A tyrosine flanked by an isoleucine, a methionine and several leucines marked this site on a bacterial secondary thiamine-phosphate synthase enzyme, with acidic residues close by. The starting design, a 92-residue minibinder, met that surface with its second and third helices.

Target sequence: MTAQFSRGMEITMTHEEKKTAKIVEELTMFFFALEASYIDTRIERRENEVTIRLEADFNPAFAEKLSHLDHYLNGQKNDGMGDIYWELAGSGDPGETSQLLLVGMMIDRAVIELGENRVKLTMYRSV

Starting binder: MTIEKVISKNKKKILKFLKEKGFNELAIEIFIVFLKLLVKKYKDPSKRKKIVRLLRRFMKKHLKANGKDSKENIKIIDKLVDDLEKDLKKLN

A model of the two together, with the target as the first chain:
Amino acid sequence: MTAQFSRGMEITMTHEEKKTAKIVEELTMFFFALEASYIDTRIERRENEVTIRLEADFNPAFAEKLSHLDHYLNGQKNDGMGDIYWELAGSGDPGETSQLLLVGMMIDRAVIELGENRVKLTMYRSV
Amino acid sequence: MTIEKVISKNKKKILKFLKEKGFNELAIEIFIVFLKLLVKKYKDPSKRKKIVRLLRRFMKKHLKANGKDSKENIKIIDKLVDDLEKDLKKLN
Repeated sequence: MTAQFSRGMEITMTHEEKKTAKIVEELTMFFFALEASYIDTRIERRENEVTIRLEADFNPAFAEKLSHLDHYLNGQKNDGMGDIYWELAGSGDPGETSQLLLVGMMIDRAVIELGENRVKLTMYRSV
Repeated sequence: MTIEKVISKNKKKILKFLKEKGFNELAIEIFIVFLKLLVKKYKDPSKRKKIVRLLRRFMKKHLKANGKDSKENIKIIDKLVDDLEKDLKKLN
């Protein structure tokens, strides 16, 4: 057993790291359900902010599910209930817009670039 | 009674209370998410319990945020959620 393992034997994620991972998981499942052929995700951690960038294609037949992204990701927030929404994430079926609503409740805001069969999301969380 | 009828009945009662206590459109959308999850998971007692527990917390926290968390209103929430859970258990 090395000294790294005295701490690494009980490696845990912070609460904020778990929330970030759950957001990525929800979005990944969502875009797989839209038949994405690629999903590119980048997480950038800064002193006071986490940025989650996601780029994906999708089958244009499902474009309607993305027609209200701004409503879901940038709706009125600040209810202090992120822990409840985090526990709910992952309980629904992939590809339902409720996944987007729950993600939106866990982020501060998103910049959305929506194309015909491609989307780029930049999501920000204050930490 | 079917899952759809249980949900429709309880949705009607709970929505009336939520609207009377000033839950906004977003809170109502989230309540509908809770109900959709219950439709899918009510047969699994562990998942049903978790969703019901989170719904109860959600309603109470929103009520507090609206300044309407009187003891009477808390009791009403508990009864509404208990009745929903009781109805769901009968379907198993």

All structures and binding outcomes here were computed, and none was measured. Each variant was made by swapping binder residues in the best design so far.

## Variant 1: positions 54 and 57

Predicted binding with L to H at position 54 and R to M at position 57 worsened sharply. In helix 3, L54 had rested against target I84, E87 and L88, while R57 touched I84 and formed a salt bridge with E87. The variant could not be placed reliably, so a polar ring among hydrophobic neighbors and a lost charge pair were only plausible causes.

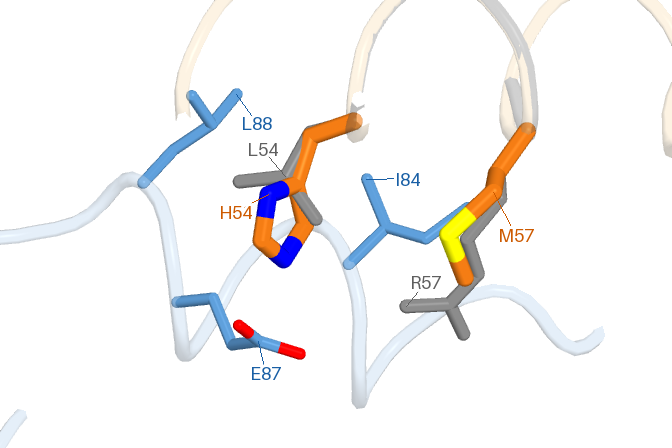
L to H at position 54 and R to M at 57, overlaid on the earlier pose near target I84, E87 and L88, with old side chains gray, new ones orange and target residues blue. Only one of the repeated predictions is pictured each time, with dashes for its possible hydrogen bonds; the discussion ignores those that don't recur across predictions.

## Variant 2: positions 26 and 54

With L to V at position 26 and L to G at position 54 introduced, modelled affinity fell steeply. L26 in helix 2 had contacted target Q76 and M105. No dependable pose emerged, but both swaps removed hydrophobic bulk from the interface, and glycine may also have destabilized helix 3.

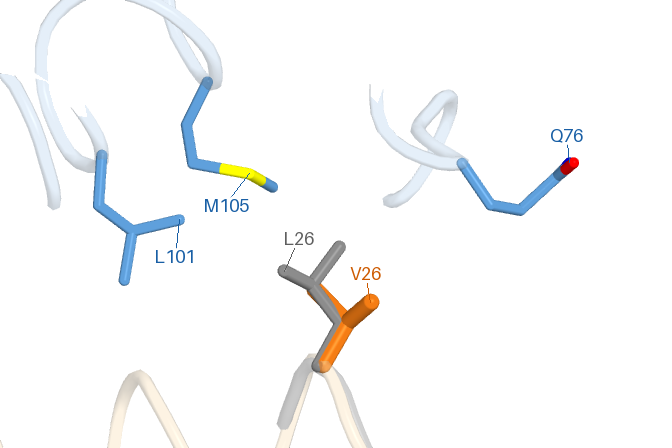
L to V at position 26, overlaid on the earlier pose near target Q76, L101 and M105.

## Variant 3: positions 30 and 92

With I to M at position 30 and N to Q at position 92, the binder was predicted to bind about as before, and neither swap was kept. M30 retained target Y85 and L101 and traded M105 for L102, apparently an even hydrophobic exchange. Binder position 92, at the chain's end, made no lasting contact either way.

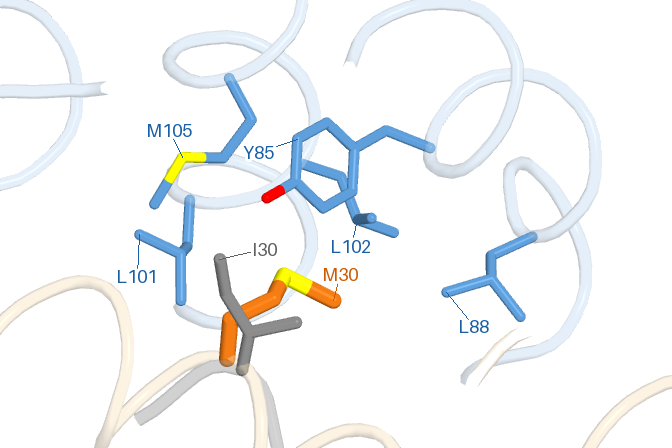
I to M at position 30, with target Y85, L101, L102 and M105.

## Variant 4: positions 54 and 62

The expected effect of L to F at position 54 and H to R at position 62 on affinity was detrimental. H62 had leaned on target M81. Phenylalanine may have been too bulky for the leucine's place, but the pose was uncertain and the arginine could also have been responsible.

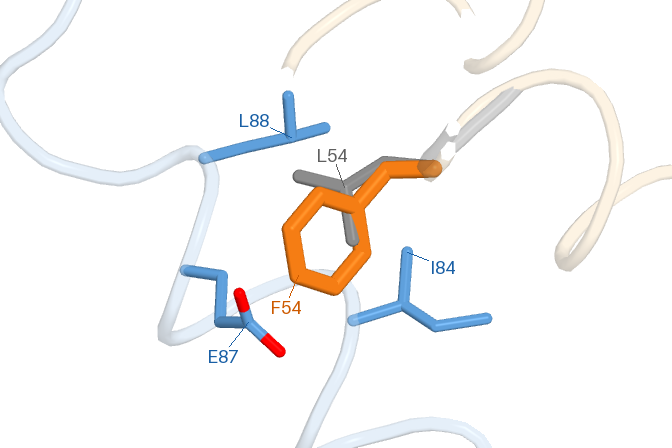
L to F at position 54, overlaid on the earlier pose near target I84, E87 and L88.

## Variant 5: position 58

Against the best design so far, F to Y at position 58 gave roughly equivalent predicted binding. Both rings lay against target M81 and Y85, and the added hydroxyl found no hydrogen bond across the interface. Binder R57 and K61 gained salt bridges to target D83 without evident benefit, and the starting design stayed.

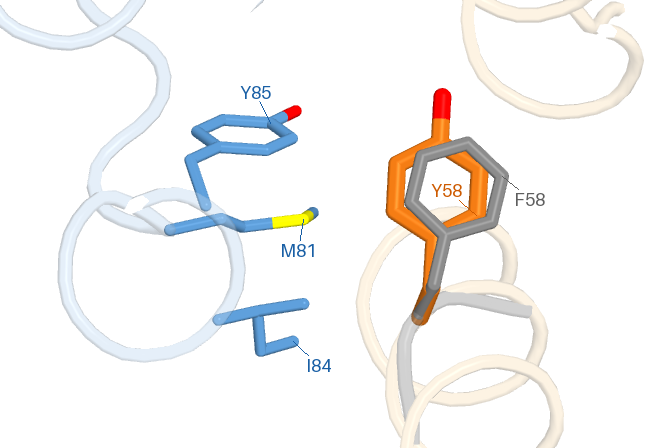
F to Y at position 58, with target M81, I84 and Y85.

## Variant 6: positions 34 and 50

Computed binding by the variant with F to W at position 34 and K to N at position 50 trailed that of the best design so far. F34 had covered target L88, and K50 had hydrogen-bonded to the backbone of target E87. Tryptophan might have crowded its neighbors, or asparagine fallen short, but there was no trustworthy pose to check.

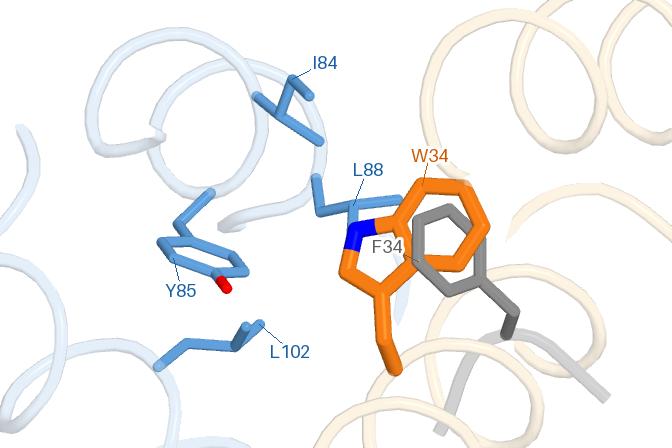
F to W at position 34, overlaid on the earlier pose near target I84, Y85, L88 and L102.

## Variant 7: position 58

Predicted binding with F to W at position 58 improved. Tryptophan kept target M81 and Y85, added I84 and hydrogen-bonded to Y85, while binder V33 picked up target L102. The indole probably helped by combining a broad hydrophobic face with a well-placed NH donor, which neither phenylalanine nor tyrosine offered. This swap was carried forward.

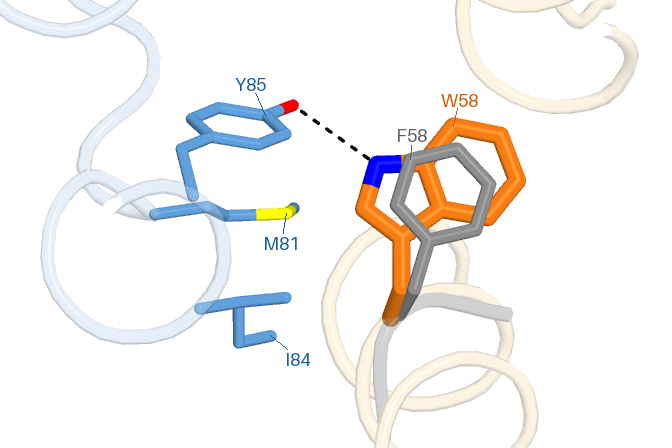
F to W at position 58, with target M81, I84 and Y85.

## Variant 8: positions 41 and 58

With K to T at position 41 and W to V at position 58 introduced, computed affinity fell a long way. The loop residue K41 had only grazed target S91 and D93, and threonine made no steady contact. V58 still reached target I84 and Y85 but lost M81 and the hydrogen bond, making it the likelier cause.

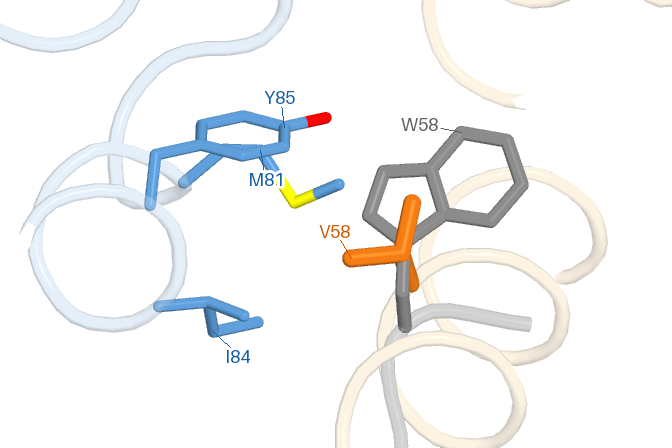
W to V at position 58, with target M81, I84 and Y85.

## Variant 9: position 30

After I to G at position 30, the binder was predicted to hold the target more loosely. Isoleucine had nestled against target Y85 and M105, which glycine scarcely reached. New contacts elsewhere, including a salt bridge from binder K41 to target D93, apparently could not offset the missing side chain or a more flexible helix.

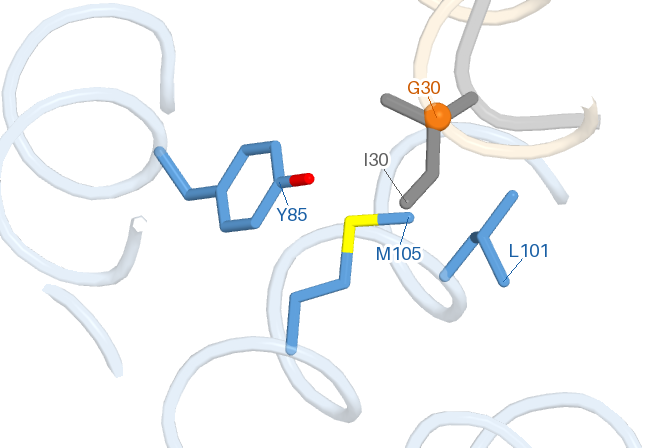
I to G at position 30, with target Y85, L101 and M105.

## Variant 10: position 34

The modelled effect of F to V at position 34 on affinity was strongly detrimental. Valine hardly reached target L88, where the ring had sat. Binder E29, K40 and K50 also lost interactions with target H71, D93 and E87, respectively, suggesting that F34 helped seat the wider interface.

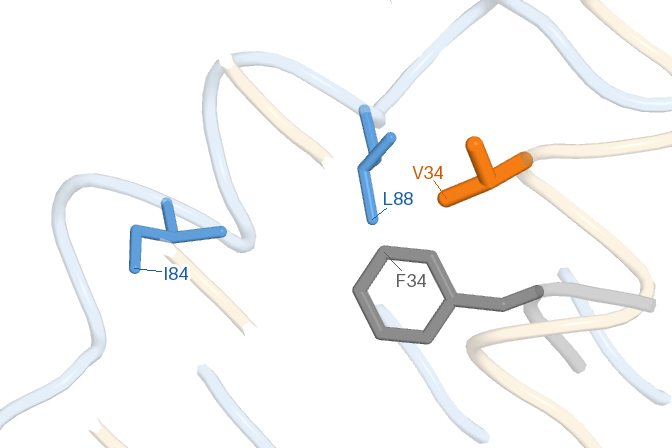
F to V at position 34, with target I84 and L88.

## Variant 11: positions 47 and 62

Compared with the best design so far, K to F at position 47 plus H to N at position 62 gave stronger predicted binding. K47 had lacked a steady partner, whereas F47 lay against target S91. N62 kept the contact with target M81 and added a hydrogen bond to N78. Helix 2 both gained and lost contacts. Either swap could have supplied the benefit, and both were kept.

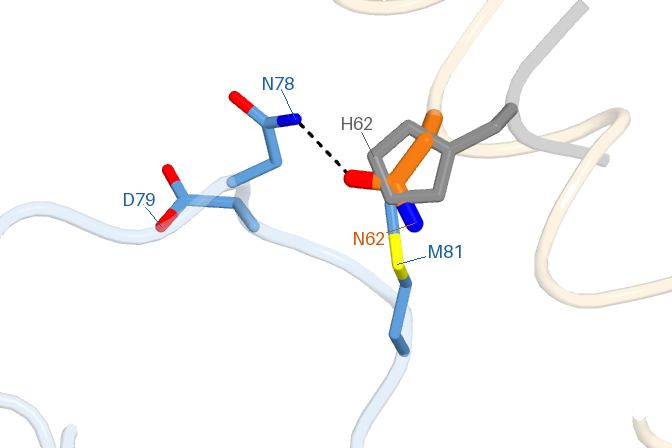
H to N at position 62, with target N78, D79 and M81.

## Variant 12: positions 39 and 40

Modelled binding by the variant with V to A at position 39 and K to Y at position 40 surpassed that of the best design so far. Position 39 stayed out of contact. K40 had made a salt bridge to target D93 and a hydrogen bond to the S91 backbone; Y40 instead lay over target G92 and D93. Glycine leaves the backbone accessible to a flat ring, which may explain the gain, although neither swap was tested alone. Both were carried forward.

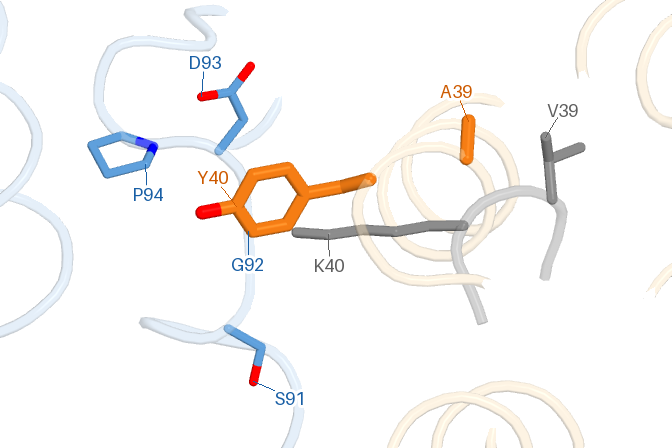
K to Y at position 40 and V to A at 39, with target S91, G92, D93 and P94.

## Variant 13: positions 37 and 40

Predicted binding with L to V at position 37 and Y to N at position 40 worsened greatly. V37 retained the leucine's partners, target L88 and S91, but N40 lost G92 and only brushed D93. Binder L54 also came off target L88. The two smaller side chains probably loosened the fit around this loop.

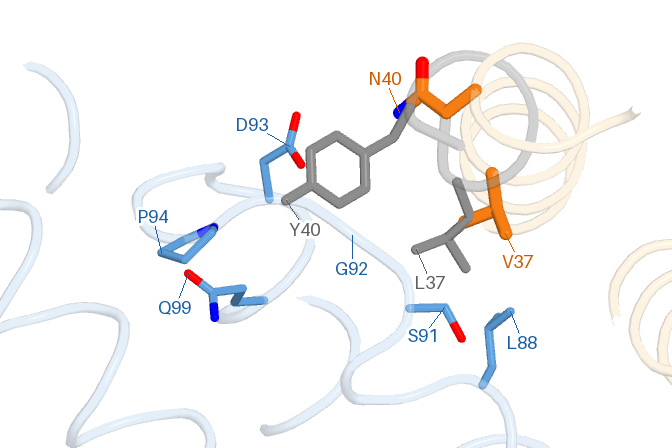
L to V at position 37 and Y to N at 40, with target L88, S91, G92 and D93.

## Variant 14: positions 51 and 53

With I to V at position 51 and R to W at position 53 introduced, expected affinity dropped sharply. I51 had made only a glancing contact with target L88, while R53 had formed a salt bridge with E87. Neither replacement engaged the target, and the charge pair looked like the greater loss.

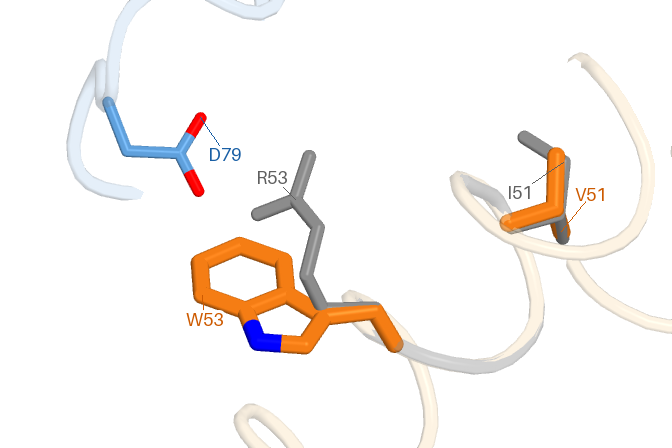
R to W at position 53 and I to V at 51, with the old binder overlaid on the new pose and target D79 drawn.

## Variant 15: position 33

With V to F at position 33, the binder was predicted to bind far more loosely. Valine had fitted against target S98 and L102; phenylalanine reached L88, P94, T97, L102 and M105. However, binder L26 lost target L101 and M105, and binder E29 shifted its packing from target H71 to Y72. The ring seemingly won its contacts by displacing helix 2.

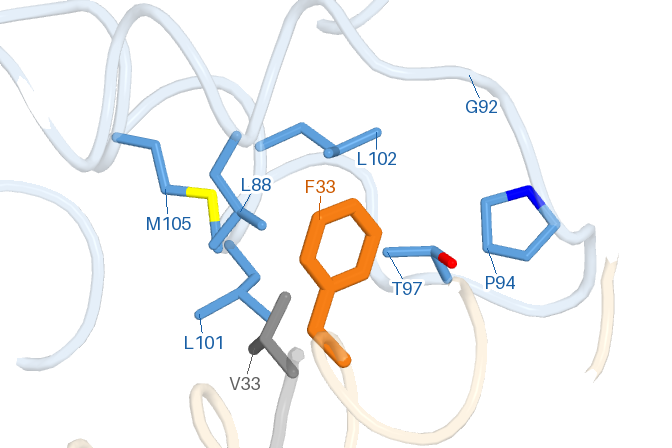
V to F at position 33, with target L88, P94, T97, L102 and M105.

## Variant 16: positions 53 and 58

The computed effect of R to Y at position 53 and W to F at position 58 on affinity was severely detrimental. Y53 gave up the salt bridge to target E87 and found no other partner. F58 still touched target M81, I84 and Y85 but could not donate the hydrogen bond. Both polar losses probably contributed.

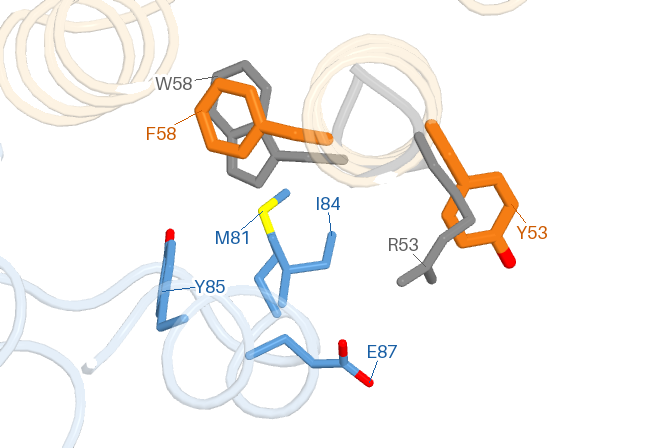
W to F at position 58 and R to Y at 53, with target M81, I84, Y85 and E87.

## Variant 17: positions 58 and 61

Against the best design so far, W to F at position 58 with K to E at position 61 gave much weaker predicted binding. F58 lost target I84 and the hydrogen bond to Y85. E61 touched target M81 as lysine had, but its negative charge may have been unwelcome along this acidic stretch.

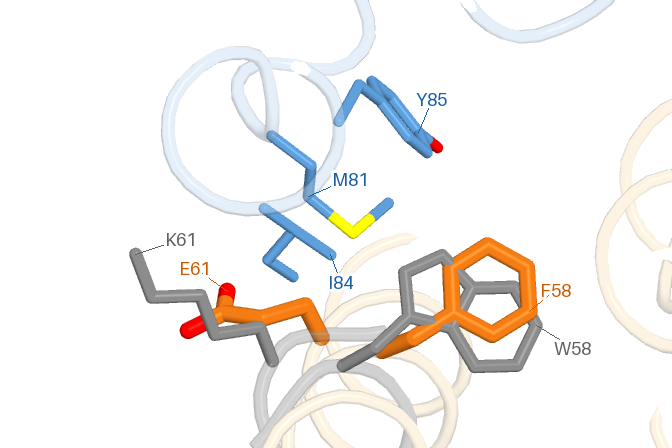
W to F at position 58 and K to E at 61, with target M81, I84 and Y85.

## Variant 18: positions 33 and 57

Expected binding by the variant with V to Q at position 33 and R to L at position 57 lagged behind that of the best design so far. Q33 kept target S98 and L102, added Q99 and hydrogen-bonded to S98. L57 touched target I84, as arginine had. The contacts did not explain the decline; partly burying an amide or removing a positive charge might have mattered.

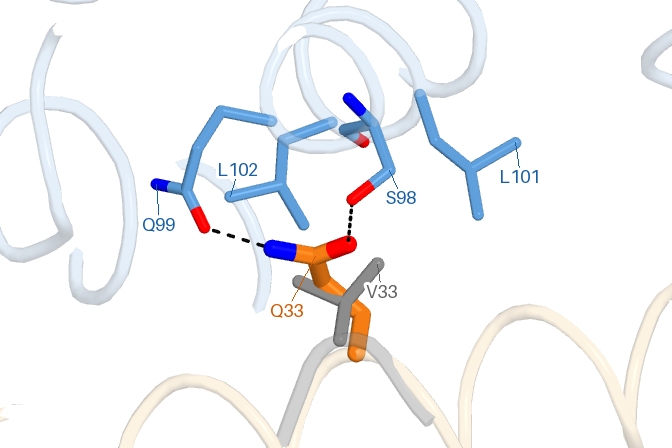
V to Q at position 33, with target S98, Q99, L101 and L102.

## Variant 19: positions 47 and 54

Modelled binding with F to L at position 47 and L to R at position 54 worsened drastically, and no reliable pose remained. The swaps removed the ring beside target S91 and put a long, charged side chain where leucine had met target I84 and L88. The latter seemed a poor match, even with target E87 nearby.

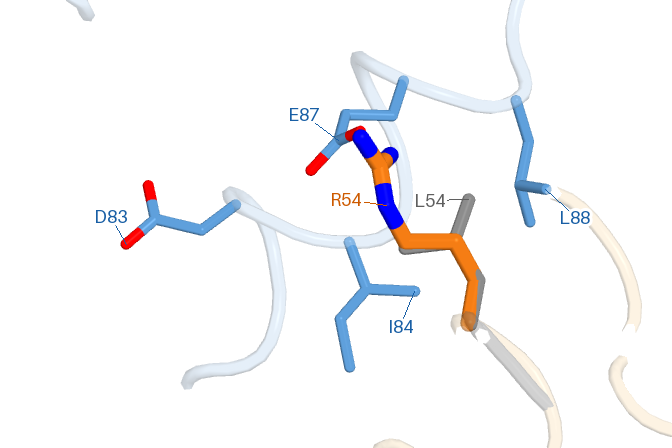
L to R at position 54, overlaid on the earlier pose near target D83, I84, E87 and L88.

## The final design and what the predictions favored

Variant 12 was the best overall, with a confidently modelled interface and far better predicted binding than the start. It carried A39, Y40, F47, W58 and N62.

Final binder: MTIEKVISKNKKKILKFLKEKGFNELAIEIFIVFLKLLAYKYKDPSFRKKIVRLLRRWMKKNLKANGKDSKENIKIIDKLVDDLEKDLKKLN

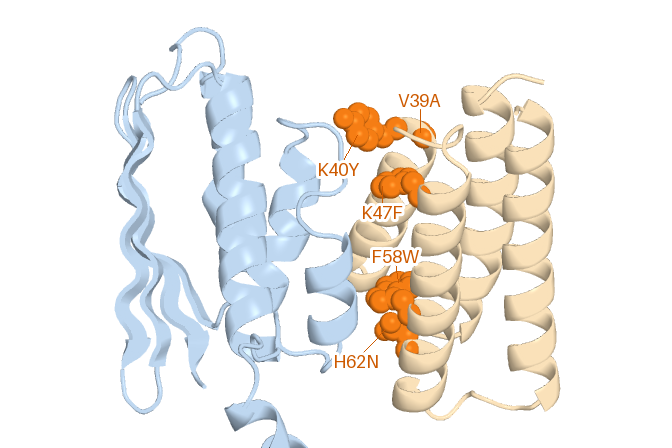
The final complex, with the target pale blue, the binder pale orange and side chains that differ from the start as orange spheres.

The predictions favored a closely fitted hydrophobic center. Tryptophan at binder position 58, against target M81, I84 and Y85, was the only gain traced to a single swap. Position 34 preferred phenylalanine to valine beside target L88, position 30 accepted isoleucine or methionine, and position 33 did best with a compact valine. Leucines at 26, 37 and 54 completed the surface. Every variant that replaced L54 fared worse, though each carried a second swap.

Around that center, the evidence came from paired swaps. It favored aromatic rings at 40 and 47 against the target's S91 to D93 loop, asparagine at 62 near target M81, and positive residues at 50, 53, 57 and 61 facing the target's acidic stretch, notably E87. The changes to avoid were shrinking the central side chains, putting glycine in the contact helices, adding bulk at 33 and giving up those positive charges.